Student: The target is an Slp family lipoprotein from a Nitrospirota bacterium: MKQILNDLLALATCILAAGCSTPSLFPPHVANSSTSLEFGVLQAKPDVFNGRVVQLAGRIIGVEESTGGTLIFAHELPLEKHPVYGPAETSASTPAFAIFYPGKVDPSALWYGNKFVVIALAQGRQTVAVDGIPHREPYVVARCMHVWKTGGYYEIADFPHTSDGYYPLEQETYCAN

The starting minibinder is: EPELEVLDEDNEDADIELLRREYRRYLRYARRFGFRLPRYDGGYYVYLYLPDGHSYRVFVPEQ

Modelled complex:
């Protein structure tokens, strides 16, 4: 095992220690396609960024099935992705945005309050209907979406657990063709 | 309709009628997707998210 230590000094410049911080959520070509963009900037001028590939985090607050995919209505969360629990909640007011995933998403990934990170193509501000109510929000088309089944829990302390500790939360990655 | 108990002191001015409406939406999603929260003594905790972007921790007593 510790033959690895000496060789890793030479490899530390090249090799990601995959277990060092966070496992990659997405294939590298998807992850590398996104650019950094603060959500407040996107929210203020969404049409300026039409065609930009962005990385966003959020929680699901609504779902509408539509032709060719799944429309997800979400609140934005700071882009911080704990490998077990996903993005952290915030006490600040969280703005809304909409995600269209052009494919099937497992029903358990669509639970109210599930947290996610998405790599998506920004497509300006669009009107989407959720529960029959129109909303005009920043709209993105997902390339990949990673979901943690956090379903409405606010903090890690609220997650399901036993006397032996917390259950690992199920999580899944969806990538559109 | 259940009596919702808002737990977060930072949200003391919560609109209880909006919260009840959001809870009914949550229940529709739970039935649609088969989601069930762990039960605690006398009920369960739910986080509800209102259109103003704020989150609310709510205790829902059972029966």
């Amino acid at each position: 095992m510790k033959q690895i230590l000496n060789d890793l000094l030479a490899l530390a410049t090249c090799i990601l220690a995959a277990g060092c911080s966070t496992p990659s959520l997405f294939p590298p070509h998807v992850a590398n396609s996104s650019t950094s963009l603060e959500f407040g900037v996107l929210q203020a001028k969404p049409d300026v960024f039409n065609g930009r590939v962005v990385q966003l985090a959020g929680r699901i607050i609504g779902v509408e099935e539509s032709t060719g995919g799944t429309l997800i209505f979400a609140h934005e969360l700071p882009l911080e992705k704990h490998p077990v629990y996903g993005p952290a909640e915030t006490s600040a007011s969280t703005p809304a945005f909409a995600i269209f995933y052009p494919g099937k998403v497992d029903p358990s990934a669509l639970w109210y309050g599930n947290k996610f990170v998405v790599i998506a193509l920004a497509q300006g501000r669009q009107t989407v209907a959720v529960d029959g109510i129109p909303h005009r929000e920043p709209y993105v088309v997902a390339r990949c979406m990673h979901v943690w089944k956090t379903g409405g829990y606010y903090e890690i302390a609220d997650f399901p657990h036993t006397s032996d500790g917390y259950y690992p939360l199920e999580q899944e990655t969806y990538c559109a063709n | 309709e259940p009596e919702l108990e808002v737990l977060d002191e930072d949200n003391e001015d919560a609109d209880i009628e909006l919260l009840r409406r959001e809870y009914r939406r949550y229940l529709r999603y739970a039935r649609r997707f088969g989601f069930r929260l762990p039960r605690y003594d006398g009920g369960y905790y739910v986080y509800l998210y209102l259109p103003d972007g704020h989150s609310y921790r709510v205790f829902v007593p059972e029966q």

Every structure and binding effect we discuss is predicted by computation, not measured. What does Y49W do in the binder's first strand?

Tutor: Predicted affinity rises, so this mutant becomes the reference. Tryptophan keeps tyrosine's contacts with target R59, Y112 and G113 and its backbone hydrogen bond to Y112. It trades target I61 and a hydrogen bond to E89 for contact with Y154. Binder L48 now meets target Y112, while binder Y47 loses its hydrogen bond to target D158. The larger ring probably fills this partly aromatic site better.

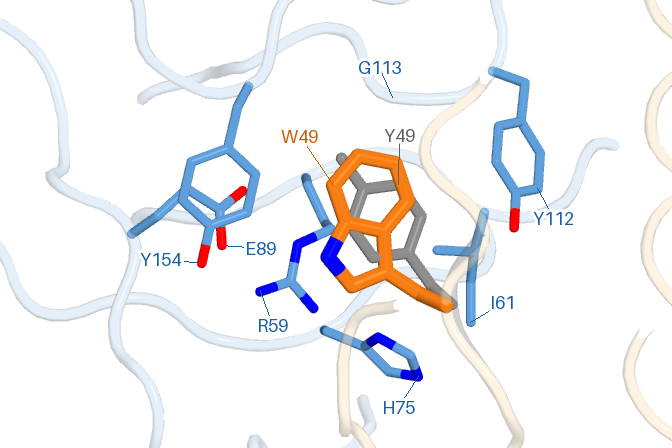
Y49W near target R59, Y112 and Y154, with the old side chain gray, the new one orange and target residues blue. Only one of the repeated predictions is pictured each time, with dashes for its possible hydrogen bonds; the description keeps to bonds found in a majority of the models.

Student: What about G34L+Y47S?

Tutor: Predicted affinity falls sharply, leaving no reliable binding pose. Loop residue G34 only grazes target W111, while Y47, in the first strand, rests against target Y154. Losing that ring or the glycine's flexibility could be responsible.

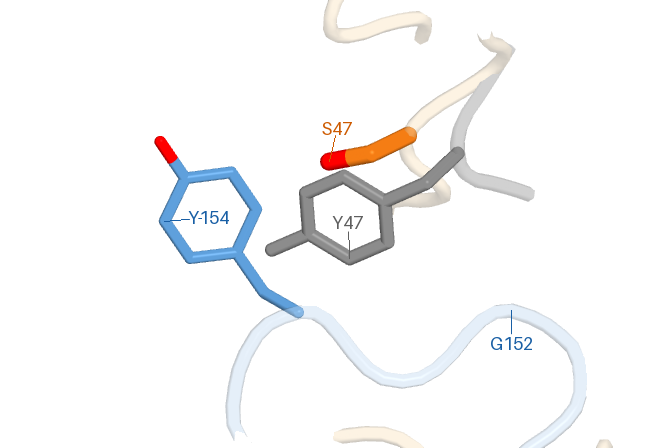
Y47S with target G152 and Y154.

Student: And H54S, in the second strand?

Tutor: There is a large fall in predicted affinity. Histidine lies against target S93, whereas the serine mutant cannot be placed with confidence. That modest contact hardly explains so large an effect.

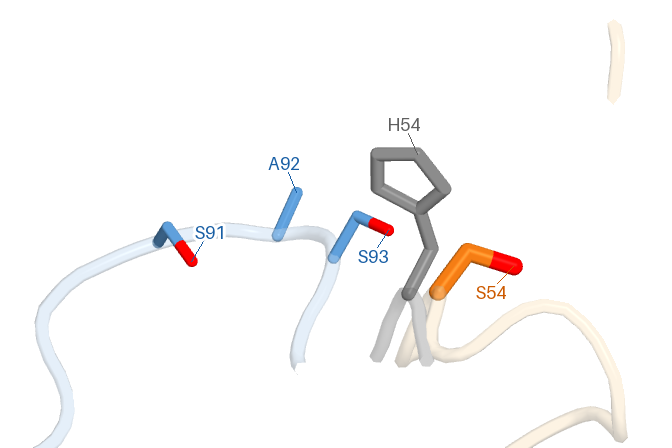
H54S beside target S91, A92 and S93.

Student: How does R32W+R36K fare?

Tutor: Its predicted affinity falls steeply, and its pose is uncertain. In the reference, helix residue R32 forms a salt bridge with target E65. Loop residue R36 touches target W111, Y153 and F159, and bonds backbone to backbone with G152. Tryptophan cannot form the salt bridge, and lysine lacks arginine's flat end, so either swap may matter.

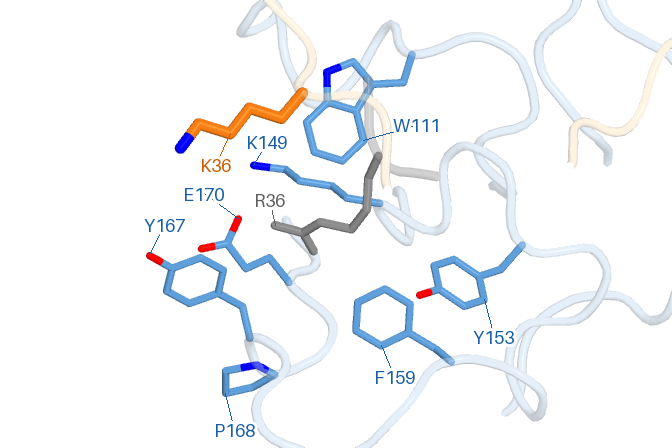
R36K laid onto the reference pose, near target W111, Y153 and F159.

Student: What does R36H do alone?

Tutor: Predicted affinity falls. Histidine makes no lasting contact with the target, which suggests that arginine's length is needed to reach those aromatic rings.

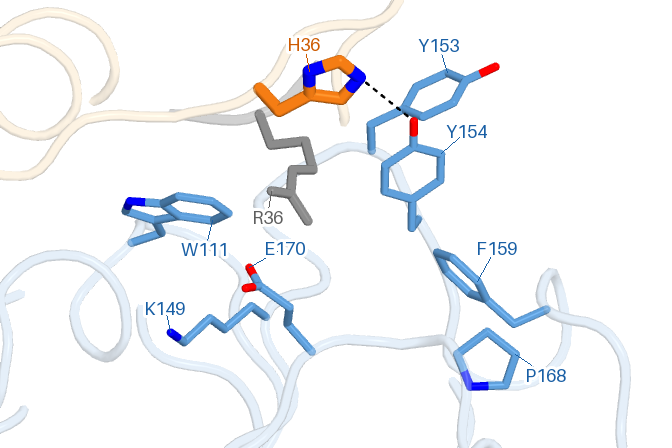
R36H with target W111, Y153 and F159.

Student: What happens with Y29Q+Y47V?

Tutor: Predicted affinity falls a long way, and no dependable pose emerges. Helix residue Y29 covers target G62, V63 and D131, hydrogen bonding to D131 and the V63 backbone. Y47 meets target Y154. Two interface rings go at once, so their shares cannot be separated.

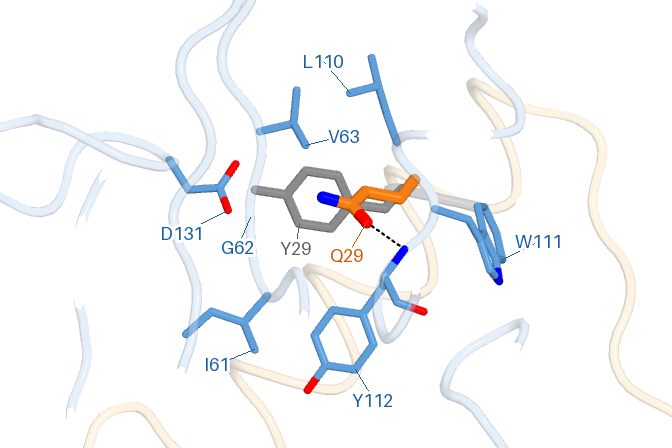
Y29Q near target G62, V63 and D131.

Student: And Y47F?

Tutor: The fall in predicted affinity is large, with no trustworthy pose. Phenylalanine keeps the kind of ring that meets target Y154, so the missing hydroxyl appears important. The reference's contacts don't show why, although that group bonds to target D158 in the starting design.

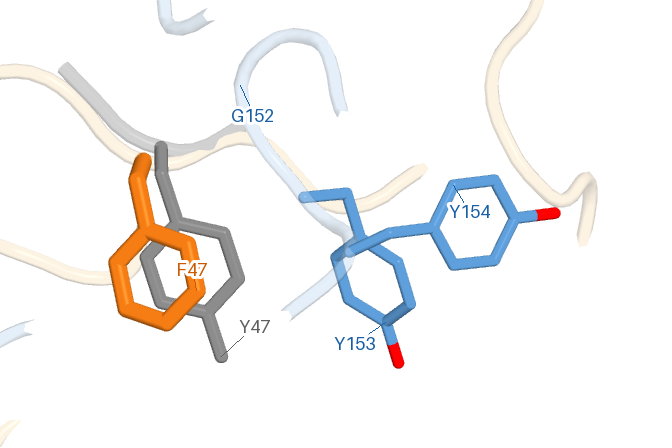
Y47F beside target G152, Y153 and Y154.

Student: How about R32M+G34F?

Tutor: This pair makes predicted affinity fall heavily and leaves the pose unresolved. Methionine cannot replace the salt bridge from R32 to target E65. Phenylalanine adds bulk where glycine just brushes target W111, and it may strain the loop.

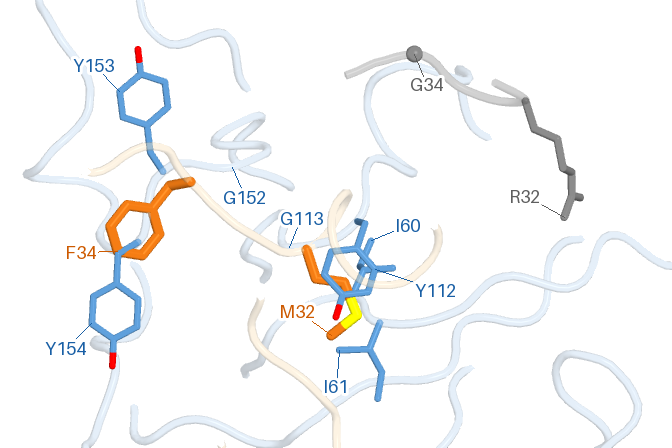
R32M+G34F laid onto the reference pose, with target I61, Y112 and Y154 among the residues drawn.

Student: What of R28K, in the helix?

Tutor: Predicted affinity falls. Both side chains form a salt bridge with target D131, so the contacts give no clear reason. Arginine may offer better hydrogen bond geometry.

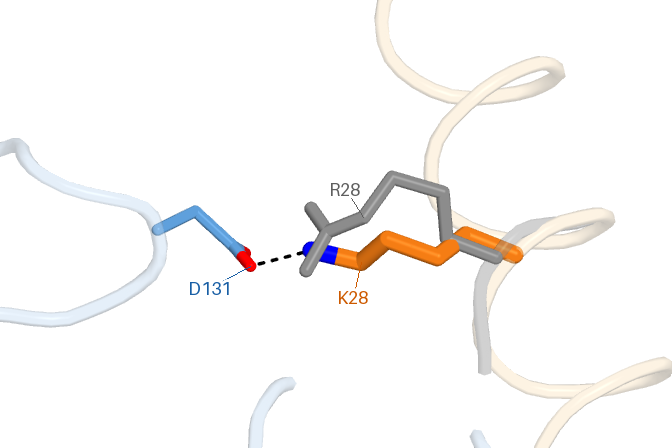
R28K with target D131.

Student: And P38L+H54Q?

Tutor: A steep fall in predicted affinity follows, without a credible pose. Loop residue P38 sits against target G152 and Y153, and H54 against target S93. Proline may hold the loop in shape, but the other swap clouds that inference.

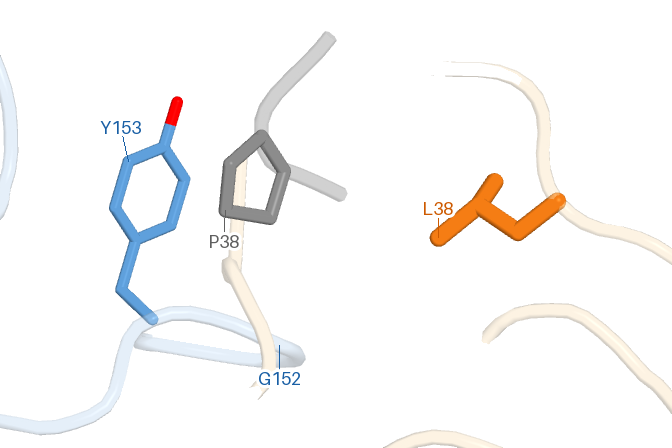
P38L laid onto the reference pose, beside target G152 and Y153.

Student: What does L50Y bring?

Tutor: Predicted affinity falls greatly, and the binder has no convincing placement. This first-strand leucine scarcely reaches target H75, so lost contact explains little. Tyrosine might disturb the binder's own fold.

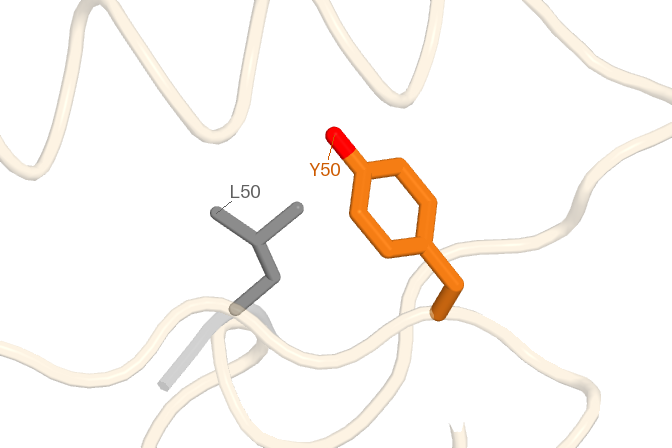
L50Y laid onto the reference pose, with no target residue close enough to draw.

Student: What about L48K, in the same strand?

Tutor: Predicted affinity falls sharply, and the pose becomes unreliable. Leucine offers a nonpolar surface to target Y112, and a charged side chain may be poorly accommodated there.

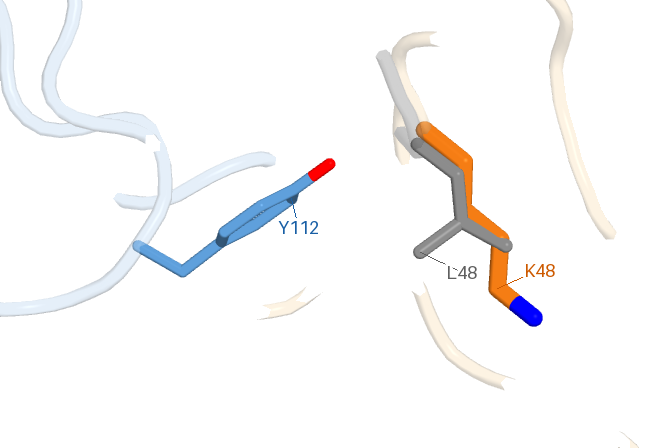
L48K with target Y112.

Student: And F33I+L48T?

Tutor: The result is a large fall in predicted affinity and an uncertain pose. At the helix end, F33 contacts target V63, E65, P107 and L110, with a backbone hydrogen bond to W111. L48 touches target Y112. Both replacements are smaller and branch near the backbone, so either could spoil the fit.

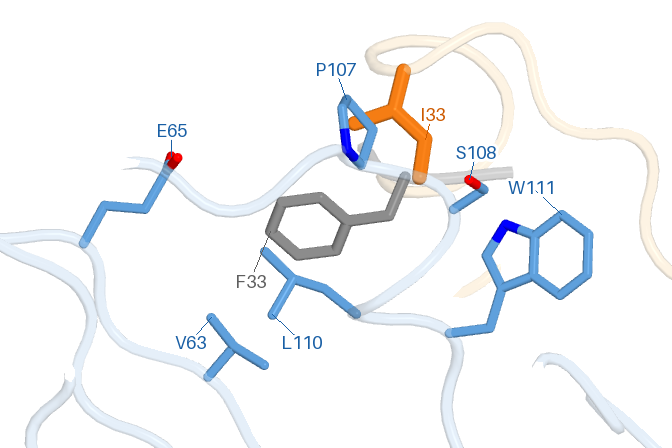
F33I laid onto the reference pose, near target V63, P107 and L110.

Student: How does Y47V+W49N turn out?

Tutor: Predicted affinity falls substantially, and the binder shifts. Valine still touches target Y154. Asparagine hydrogen bonds to target R59 and Y112 and meets I61 and H75, but gives up tryptophan's packing against Y112, G113 and Y154. Binder L48 also leaves target Y112, while binder L37 and R57 reach target G151 and Y154, respectively. The new contacts apparently cannot replace two large rings.

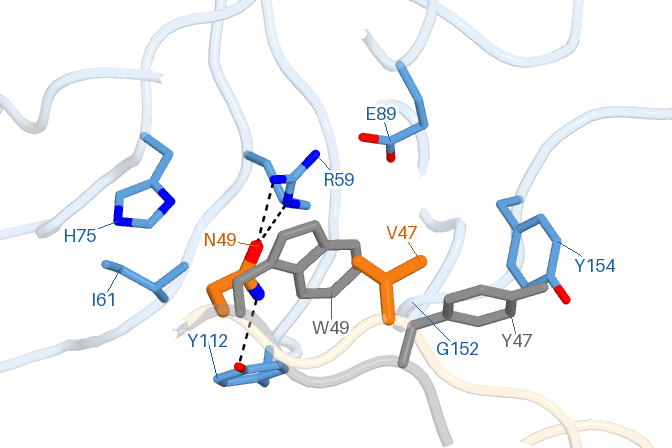
Y47V+W49N near target R59, Y112 and Y154.

Student: What about G53E, in the second strand?

Tutor: Predicted affinity falls far, with no settled pose. Glycine's backbone hydrogen bonds to target T94, and a side chain may crowd that approach or restrict the backbone's shape.

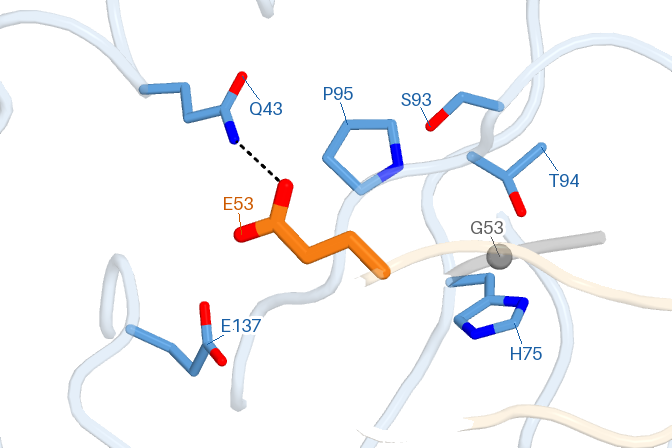
G53E near target S93, T94 and P95.

Student: And F33L+F35Q?

Tutor: Predicted affinity rises, making this the new reference. L33 keeps target P107, L110 and the backbone bond to W111, but leaves V63 and E65. In the loop, F35 hardly meets target W111, whereas Q35 lies against W111 and Y112 and hydrogen bonds to the backbones of Y112 and G151.

Binder Y29 exchanges its hydrogen bonds to target V63 and D131 for one to the L110 backbone, and now touches L110 and W111. Binder R32 loses its salt bridge to target E65. Glutamine's bonds may help, but neither swap can take sole credit.

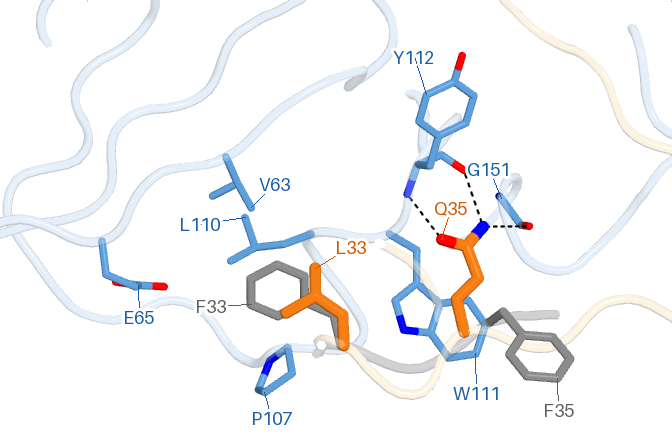
F33L+F35Q near target P107, L110, W111, Y112 and G151.

Student: What does Y26R+H54A do?

Tutor: Predicted affinity rises, and this pair is carried forward too. In the helix, R26 keeps tyrosine's contact with target Y112 and adds a salt bridge to E155. Alanine only skims target S93 and loses the hydrogen bond that H54 makes to the S91 backbone in the reference.

The pose shifts, bringing binder Y29 against target I61, while binder Q35 stops resting on target Y112 and binder D52 loses its backbone bond to target S93. The salt bridge is a plausible source of the gain, though it isn't isolated. Histidine at 54 is evidently dispensable in this setting.

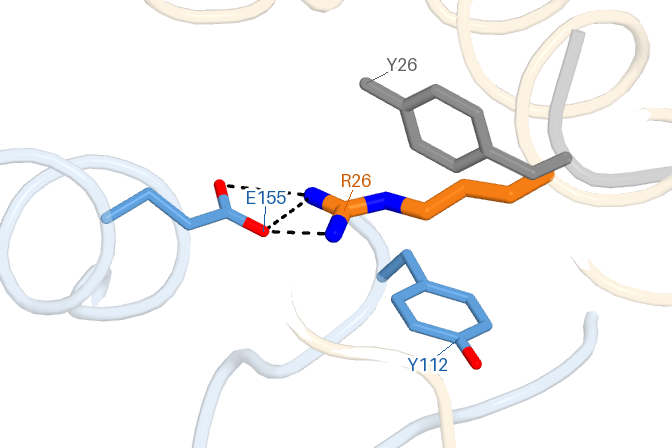
Y26R with target Y112 and E155.

Student: Which design is best overall?

Tutor: That last mutant, carrying Y26R+F33L+F35Q+Y49W+H54A. Its predicted affinity is far above the starting design's, and its interface is modelled with confidence.

Its sequence is: EPELEVLDEDNEDADIELLRREYRRRLRYARRLGQRLPRYDGGYYVYLWLPDGASYRVFVPEQ

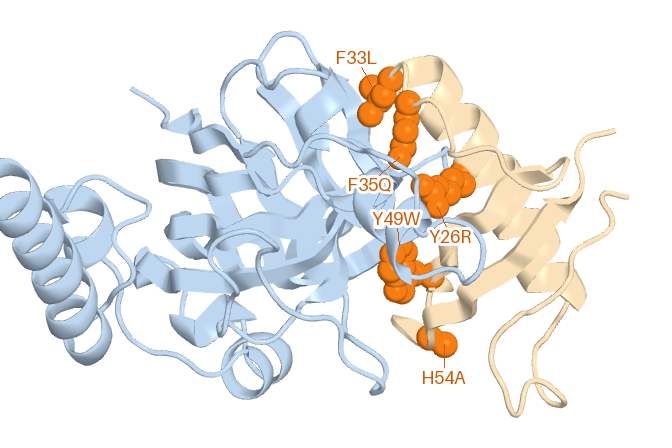
The final complex, with the target pale blue, the binder pale orange and side chains that differ from the start as orange spheres.

Student: So what does this target want from a binder?

Tutor: The predictions favor a binder that surrounds target W111 and Y112. From the helix, E22 hydrogen bonds to target Y112, while Y29 and L33 cover the largely nonpolar patch around target V63, L110 and W111. Arginines at 25 and 26 pair with target D131 and E155, and loop residue Q35 meets target W111.

In the first strand, they favor tryptophan at 49, against target R59, I61 and Y112, and tyrosine at 47, which touches target Y154 and regains its hydrogen bond to D158. Binder L7, Y45 and R57 extend the interface to target F159.

They argue against removing the hydroxyl at 47, putting lysine at 28 or 48, and using histidine at 36, tyrosine at 50, glutamate at 53 or serine at 54. Even swaps that preserve a ring or a charge can lower predicted affinity here.